# Substitutions in a minibinder against an Andreprevotia TetR-family regulator

The target is a TetR-family transcriptional regulator from Andreprevotia.

Target sequence: MNATPAHPGDSVDRVLEAARQLFCEEGFRASIDKVAERAGVARQTVYNRFGSKTELFRAVIQRVCTDLHETLEARDGALREQLIDFSLHFRAHVMSAENISAHRALVAEVPRFPELANALLENGPCRTRDQLAALLSHEMSAGRLLVADPIEAAEFLLEVVVGFDHTRILFGGLPPLPEQERGKVERIVDTFLRAYAPNK

Starting binder sequence: SDDSERETEELLRDLDRLMEDLERRFRRDRSRDDDDRIFGSIDRIFDRFYDALERASPRQVLRLLRAFARFNRFVRFFLAFFLAARS

All structures are computer models, and effects on binding are predicted from them rather than measured.

## Step 1: Leu53 to Gln, Leu65 to Glu, Arg66 to Tyr

In the starting binder, Leu53 contacts target Thr191 and Arg194, Leu65 lies against target Phe156 and Val160, and Arg66 touches Phe156 while pairing with target Glu152. With these substitutions, predicted affinity falls sharply. The variant cannot be placed reliably on the target, so its contacts are unknown. Burying a glutamate against hydrophobic side chains is one plausible cost.

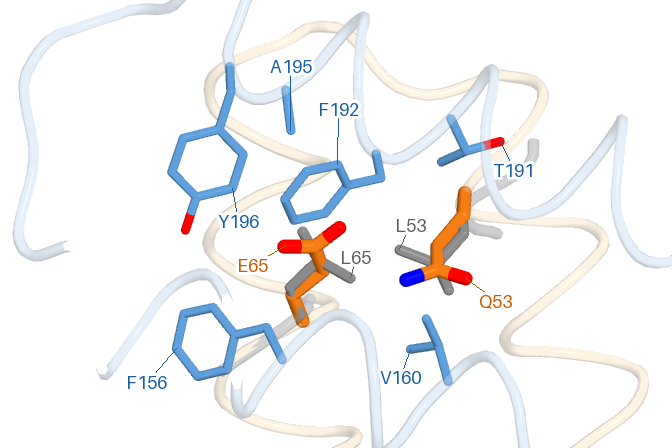
Leu65 to Glu and Leu53 to Gln near target Phe156, Val160 and Thr191, with old side chains gray, new ones orange and target residues blue. Dashes in these pictures mark polar contacts in a single prediction; a bond that most other predictions lack is treated as absent in the text.

## Step 2: Tyr50 to Glu, Glu54 to Ala, Asn72 to Tyr

Binder Tyr50 hydrogen-bonds to the target backbone at Val160 and Gly163 and touches Ile188. The Glu54 backbone bonds to target Arg194, and Asn72 to target Glu159 and Gly163. The combination is predicted to be strongly deleterious. Again no dependable binding mode emerges; losing the Tyr50 ring and hydroxyl may contribute.

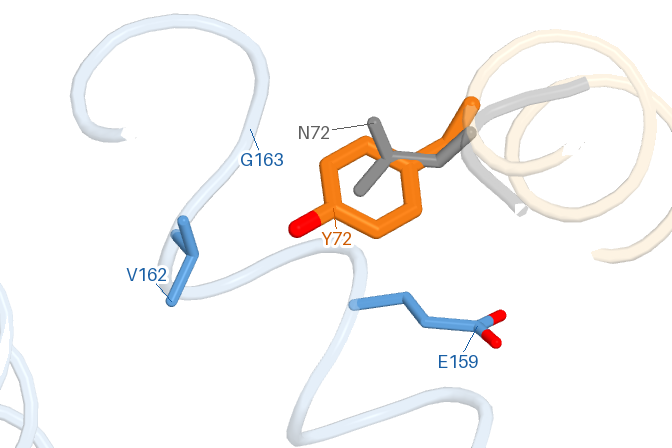
Asn72 to Tyr beside target Glu159, Val162 and Gly163.

## Step 3: Phe39 to Tyr, Leu79 to Lys

Binder Phe39 and Leu79 both rest against target Phe164 and Phe171, with Leu79 also reaching Thr167. The modelled interface deteriorates. Tyr39 keeps its aromatic partners, whereas Lys79 leaves them and hydrogen-bonds to target His166, suggesting that a polar bond poorly replaces hydrophobic coverage here.

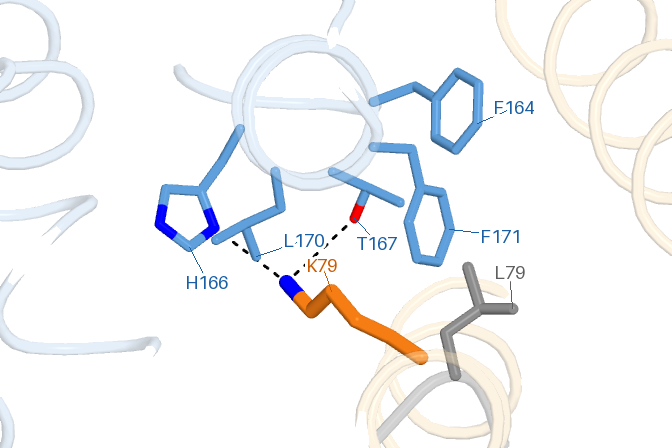
Leu79 to Lys among target Phe164, His166, Thr167 and Phe171.

## Step 4: Glu54 to Asp, Phe68 to Tyr

Binder Glu54 bonds through its backbone to target Arg194, while Phe68 covers target Glu159, Val160 and Gly163. Predicted affinity is lower. Tyr68 keeps the same neighbours, but binder positions 54 and 56 lose their bonds to Arg194, and Asn72 its bond to Gly163. Either substitution may shift how the helices sit.

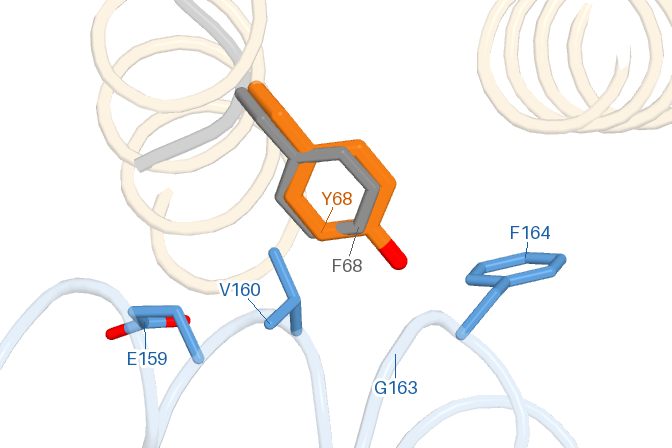
Phe68 to Tyr with target Glu159, Val160 and Gly163.

## Step 5: Asn72 to Tyr, Ala80 to Asp

Binder Asn72 hydrogen-bonds to target Glu159 and Gly163, and Ala80 has no consistent partner. Predicted affinity rises, and this variant replaces the starting design as the current lead. Tyr72 trades the hydrogen bonds for packing against the same residues, while Asp80 only grazes target His103 and Val107. A ring may suit the space beside a glycine, although neither substitution is isolated. Tyr72 is evidently tolerated, which points to its companions as the likelier problem in step 2.

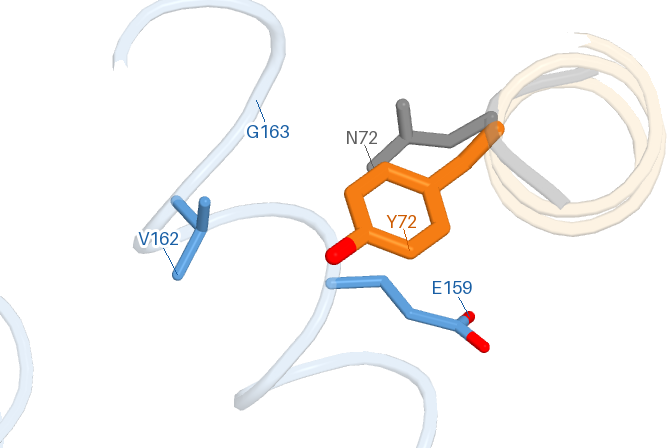
Asn72 to Tyr near target Glu159, Val162 and Gly163.

## Step 6: Leu53 to Thr, Glu54 to Ile, Asp80 to Ser

In the current lead, Leu53 meets target Thr191 and Arg194, Glu54 forms a salt bridge with target Arg187, and Asp80 skims target His103 and Val107. The set is predicted to be deleterious. Thr53 preserves its contacts, but Ile54 cannot pair with Arg187, and binder Tyr50 loses its hold on target Val160. Both losses could matter.

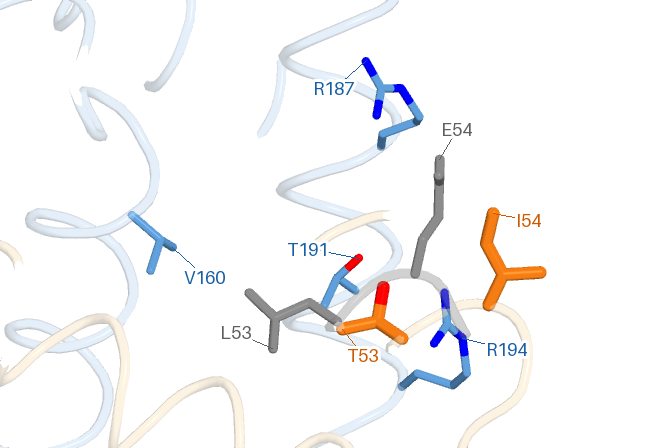
Leu53 to Thr and Glu54 to Ile beside target Arg187, Thr191 and Arg194.

## Step 7: Tyr50 to Trp, Leu62 to Tyr, Leu65 to Gln

Binder Tyr50 bonds to the target backbone, while Leu62 and Leu65 together cover target Phe156, Val160 and Tyr196. Predicted affinity is far lower. Trp50 lies against target Arg187, Ile188 and Thr191 without the backbone bonds, Tyr62 disengages, and Gln65 bonds to Tyr196 but leaves Val160. The missing hydroxyl at 50 and poorer hydrophobic packing are likely causes.

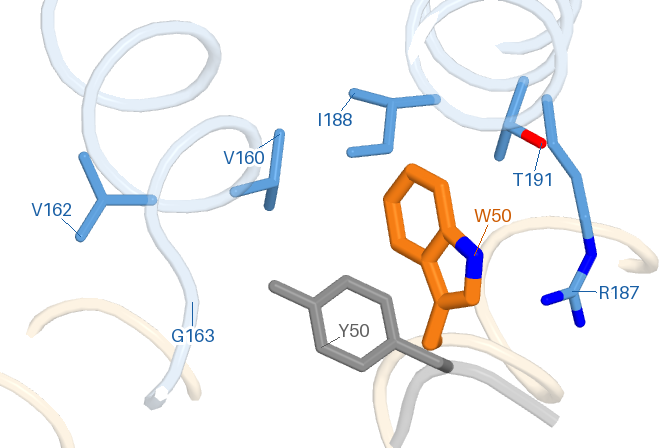
Tyr50 to Trp among target Val160, Gly163, Arg187 and Ile188.

## Step 8: Asp43 to Leu, Ala56 to Gln

Binder Asp43 touches target Phe164 and pairs with Arg168; Ala56, in a binder loop, brushes target Arg194. The modelled interface deteriorates greatly. Gln56 gains a backbone bond to Arg194 and Leu43 still meets Phe164, but the salt bridge disappears, suggesting that negative charge at 43 is valuable.

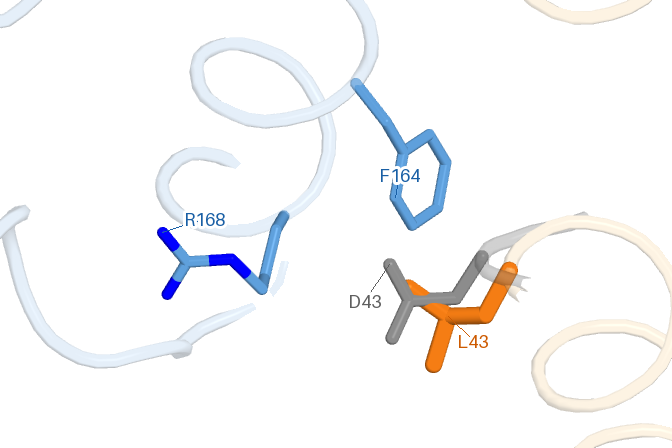
Asp43 to Leu with target Phe164 and Arg168.

## Step 9: Phe46 to Ile, Glu54 to Lys, Ala69 to Lys

Binder Phe46 covers target Gly163 and Phe164, Glu54 pairs with target Arg187, and Ala69 abuts target Phe156. Predicted affinity falls steeply. Ile46 no longer reaches Gly163, Lys54 has no stable partner, and Lys69 finds no salt bridge. Charge reversal near Arg187, the lost ring and crowding at 69 are all possible explanations.

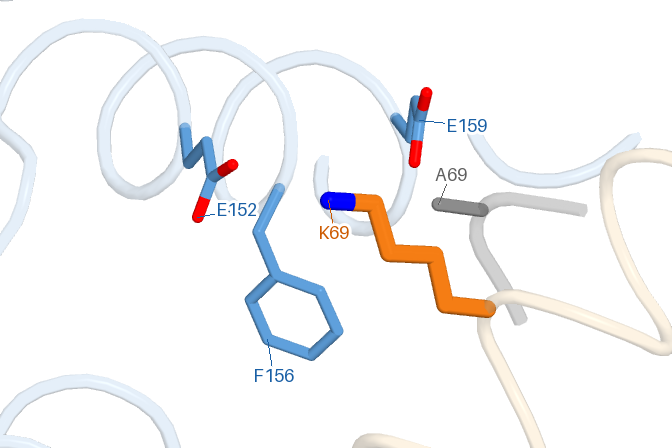
Ala69 to Lys near target Glu152, Phe156 and Glu159.

## Step 10: Arg73 to Leu, Arg76 to His

Binder Arg73 forms salt bridges with target Glu155 and Glu159, whereas Arg76 scarcely reaches target His103. The pair is predicted to be highly deleterious. His76 gains a hydrogen bond to target Thr167, but Leu73 cannot complement the acidic patch, probably the greater effect.

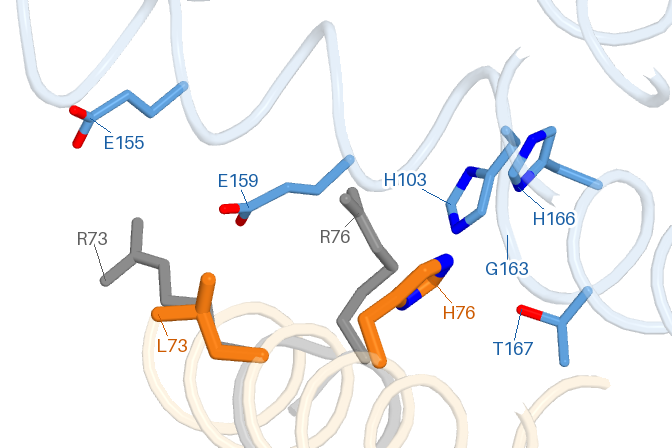
Arg76 to His and Arg73 to Leu with target His103, Glu155, Glu159 and Thr167.

## Step 11: Asp43 to Glu, Val61 to Ile, Ala69 to Ser

Binder Asp43 engages target Phe164 and Arg168, Val61 touches target Ala195, and Ala69 meets target Phe156. The modelled interface improves, and all three substitutions pass into the current lead. Glu43 retains the salt bridge, Ile61 extends to target Thr191 and Arg194, and Ser69 adds a hydrogen bond to target Glu159. These modest enlargements may help by keeping their partners and reaching new ones, though their separate contributions are unknown.

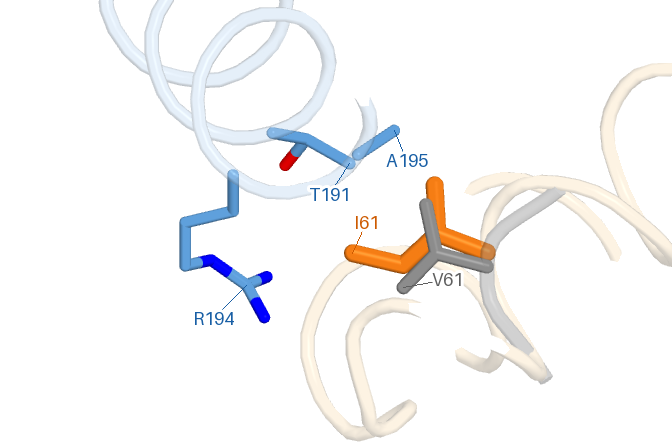
Val61 to Ile beside target Thr191, Arg194 and Ala195.

## Step 12: Leu62 to Ile, Phe82 to Trp

Binder Leu62 now lies against target Ala195 and Tyr196, and Phe82 against target Phe171. The change is predicted to be neutral and is not retained. Both replacements keep the same partners, suggesting some tolerance for similar hydrophobic shapes.

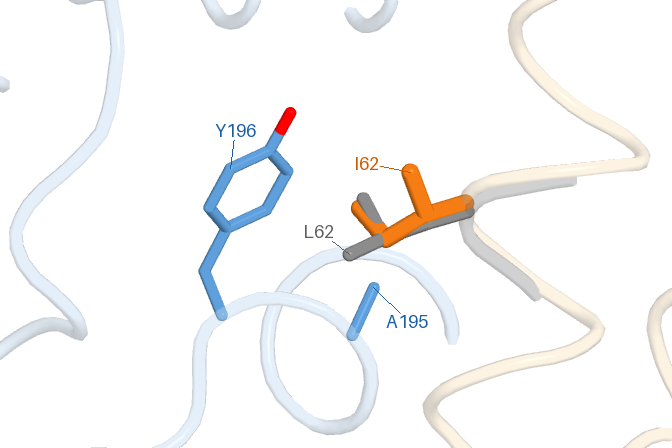
Leu62 to Ile with target Ala195 and Tyr196.

## Step 13: Leu65 to Met, Tyr72 to Met, Asp80 to Glu

Binder Leu65 contacts target Phe156 and Val160, Tyr72 covers target Glu159 and Gly163, and Asp80 now bonds to target His103 and touches Val107. Predicted affinity is much lower. Met65 exchanges Val160 for target Phe192, Met72 only brushes Gly163, and Glu80 loses Val107. Binder Arg73 also loses its salt bridges, perhaps because the neighbouring ring helps position it.

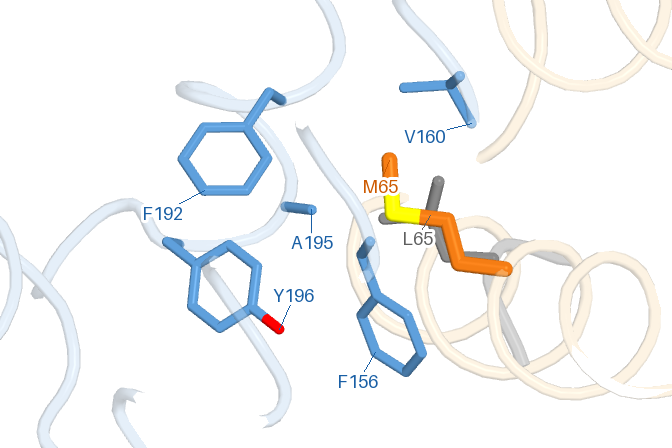
Leu65 to Met among target Phe156, Val160 and Phe192.

## Step 14: Arg66 to Gln, Phe82 to Trp

In the current lead, Arg66 touches target Phe156 without its original salt bridge, and Phe82 meets target Phe171. Predicted affinity is essentially unchanged, so the current lead stands. Gln66 maintains its contact while Trp82 makes no persistent one, suggesting that neither the charge at 66 nor the contact at 82 is essential.

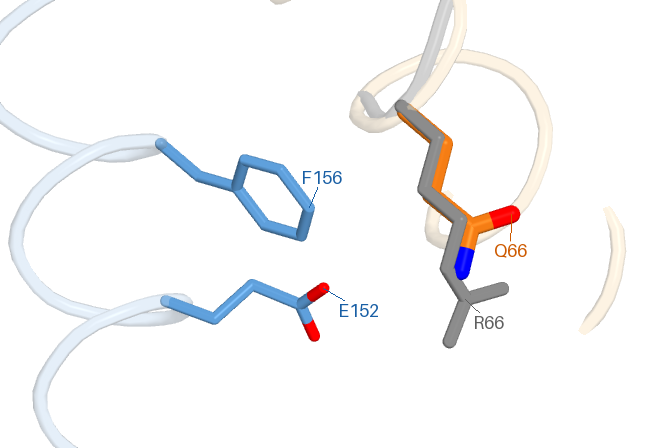
Arg66 to Gln near target Glu152 and Phe156.

## Step 15: Leu53 to Met, Ile61 to Leu

Binder Leu53 and Ile61 both contact target Thr191 and Arg194, and Ile61 also reaches Ala195. The pair is predicted to be neutral and is not adopted. Both new residues lose Thr191 but retain their other partners, so packing on that threonine appears dispensable.

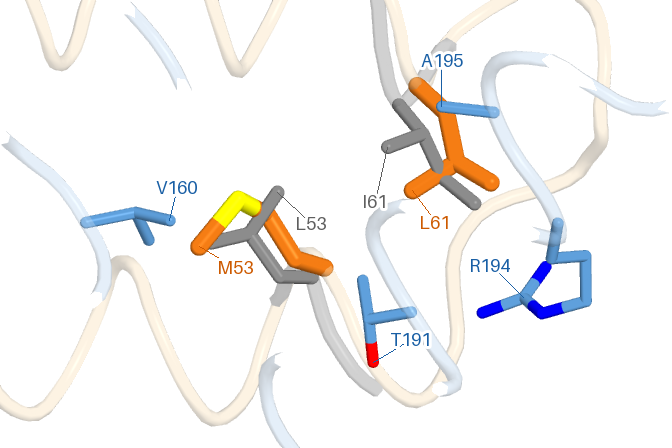
Ile61 to Leu and Leu53 to Met beside target Thr191, Arg194 and Ala195.

## The resulting design and what the target favors

The best design is that of step 11, whose predicted affinity is far higher than the starting binder's. It carries Asp43 to Glu, Val61 to Ile, Ala69 to Ser, Asn72 to Tyr and Ala80 to Asp, and its interface is modelled with confidence.

Final binder sequence: SDDSERETEELLRDLDRLMEDLERRFRRDRSRDDDDRIFGSIERIFDRFYDALERASPRQILRLLRAFSRFYRFVRFFLDFFLAARS

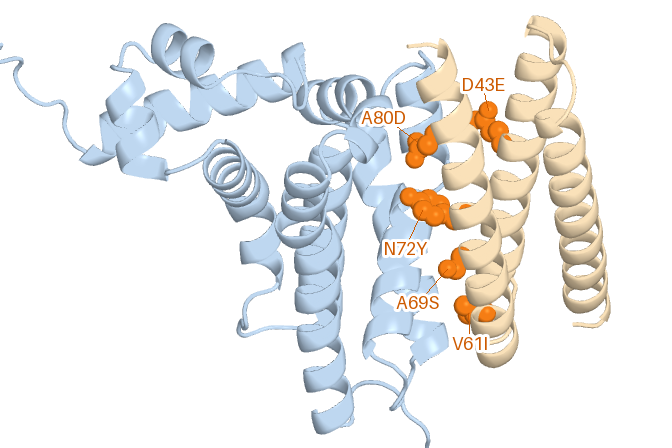
The final complex, with the target pale blue, the binder pale orange and the side chains that differ from the start as orange spheres.

Because substitutions always come in groups, individual preferences remain inferences. The predictions favor a hydrophobic face on the binder's second and third helices. Phe39, Ile42, Phe46 and Leu79 cover the region around target Phe164 and Phe171, while aliphatic residues at 61, 62 and 65 meet target Phe156, Val160, Ala195 and Tyr196. Between these patches, tyrosine suits binder position 50, where it bonds to the target backbone, and 72, where it lies over target Gly163.

Around this face, the models favor complementary polar groups: acids at binder positions 43 and 54 for target Arg168 and Arg187, arginine at 73 for target Glu155 and Glu159, a small serine at 69, and aspartate at 80 near target His103. Binder positions 66 and 82 appear more permissive. The predictions argue against polar residues at 65 or 79, the loss of rings at 46, 50 or 72, and the removal or reversal of charge at 43, 54 or 73.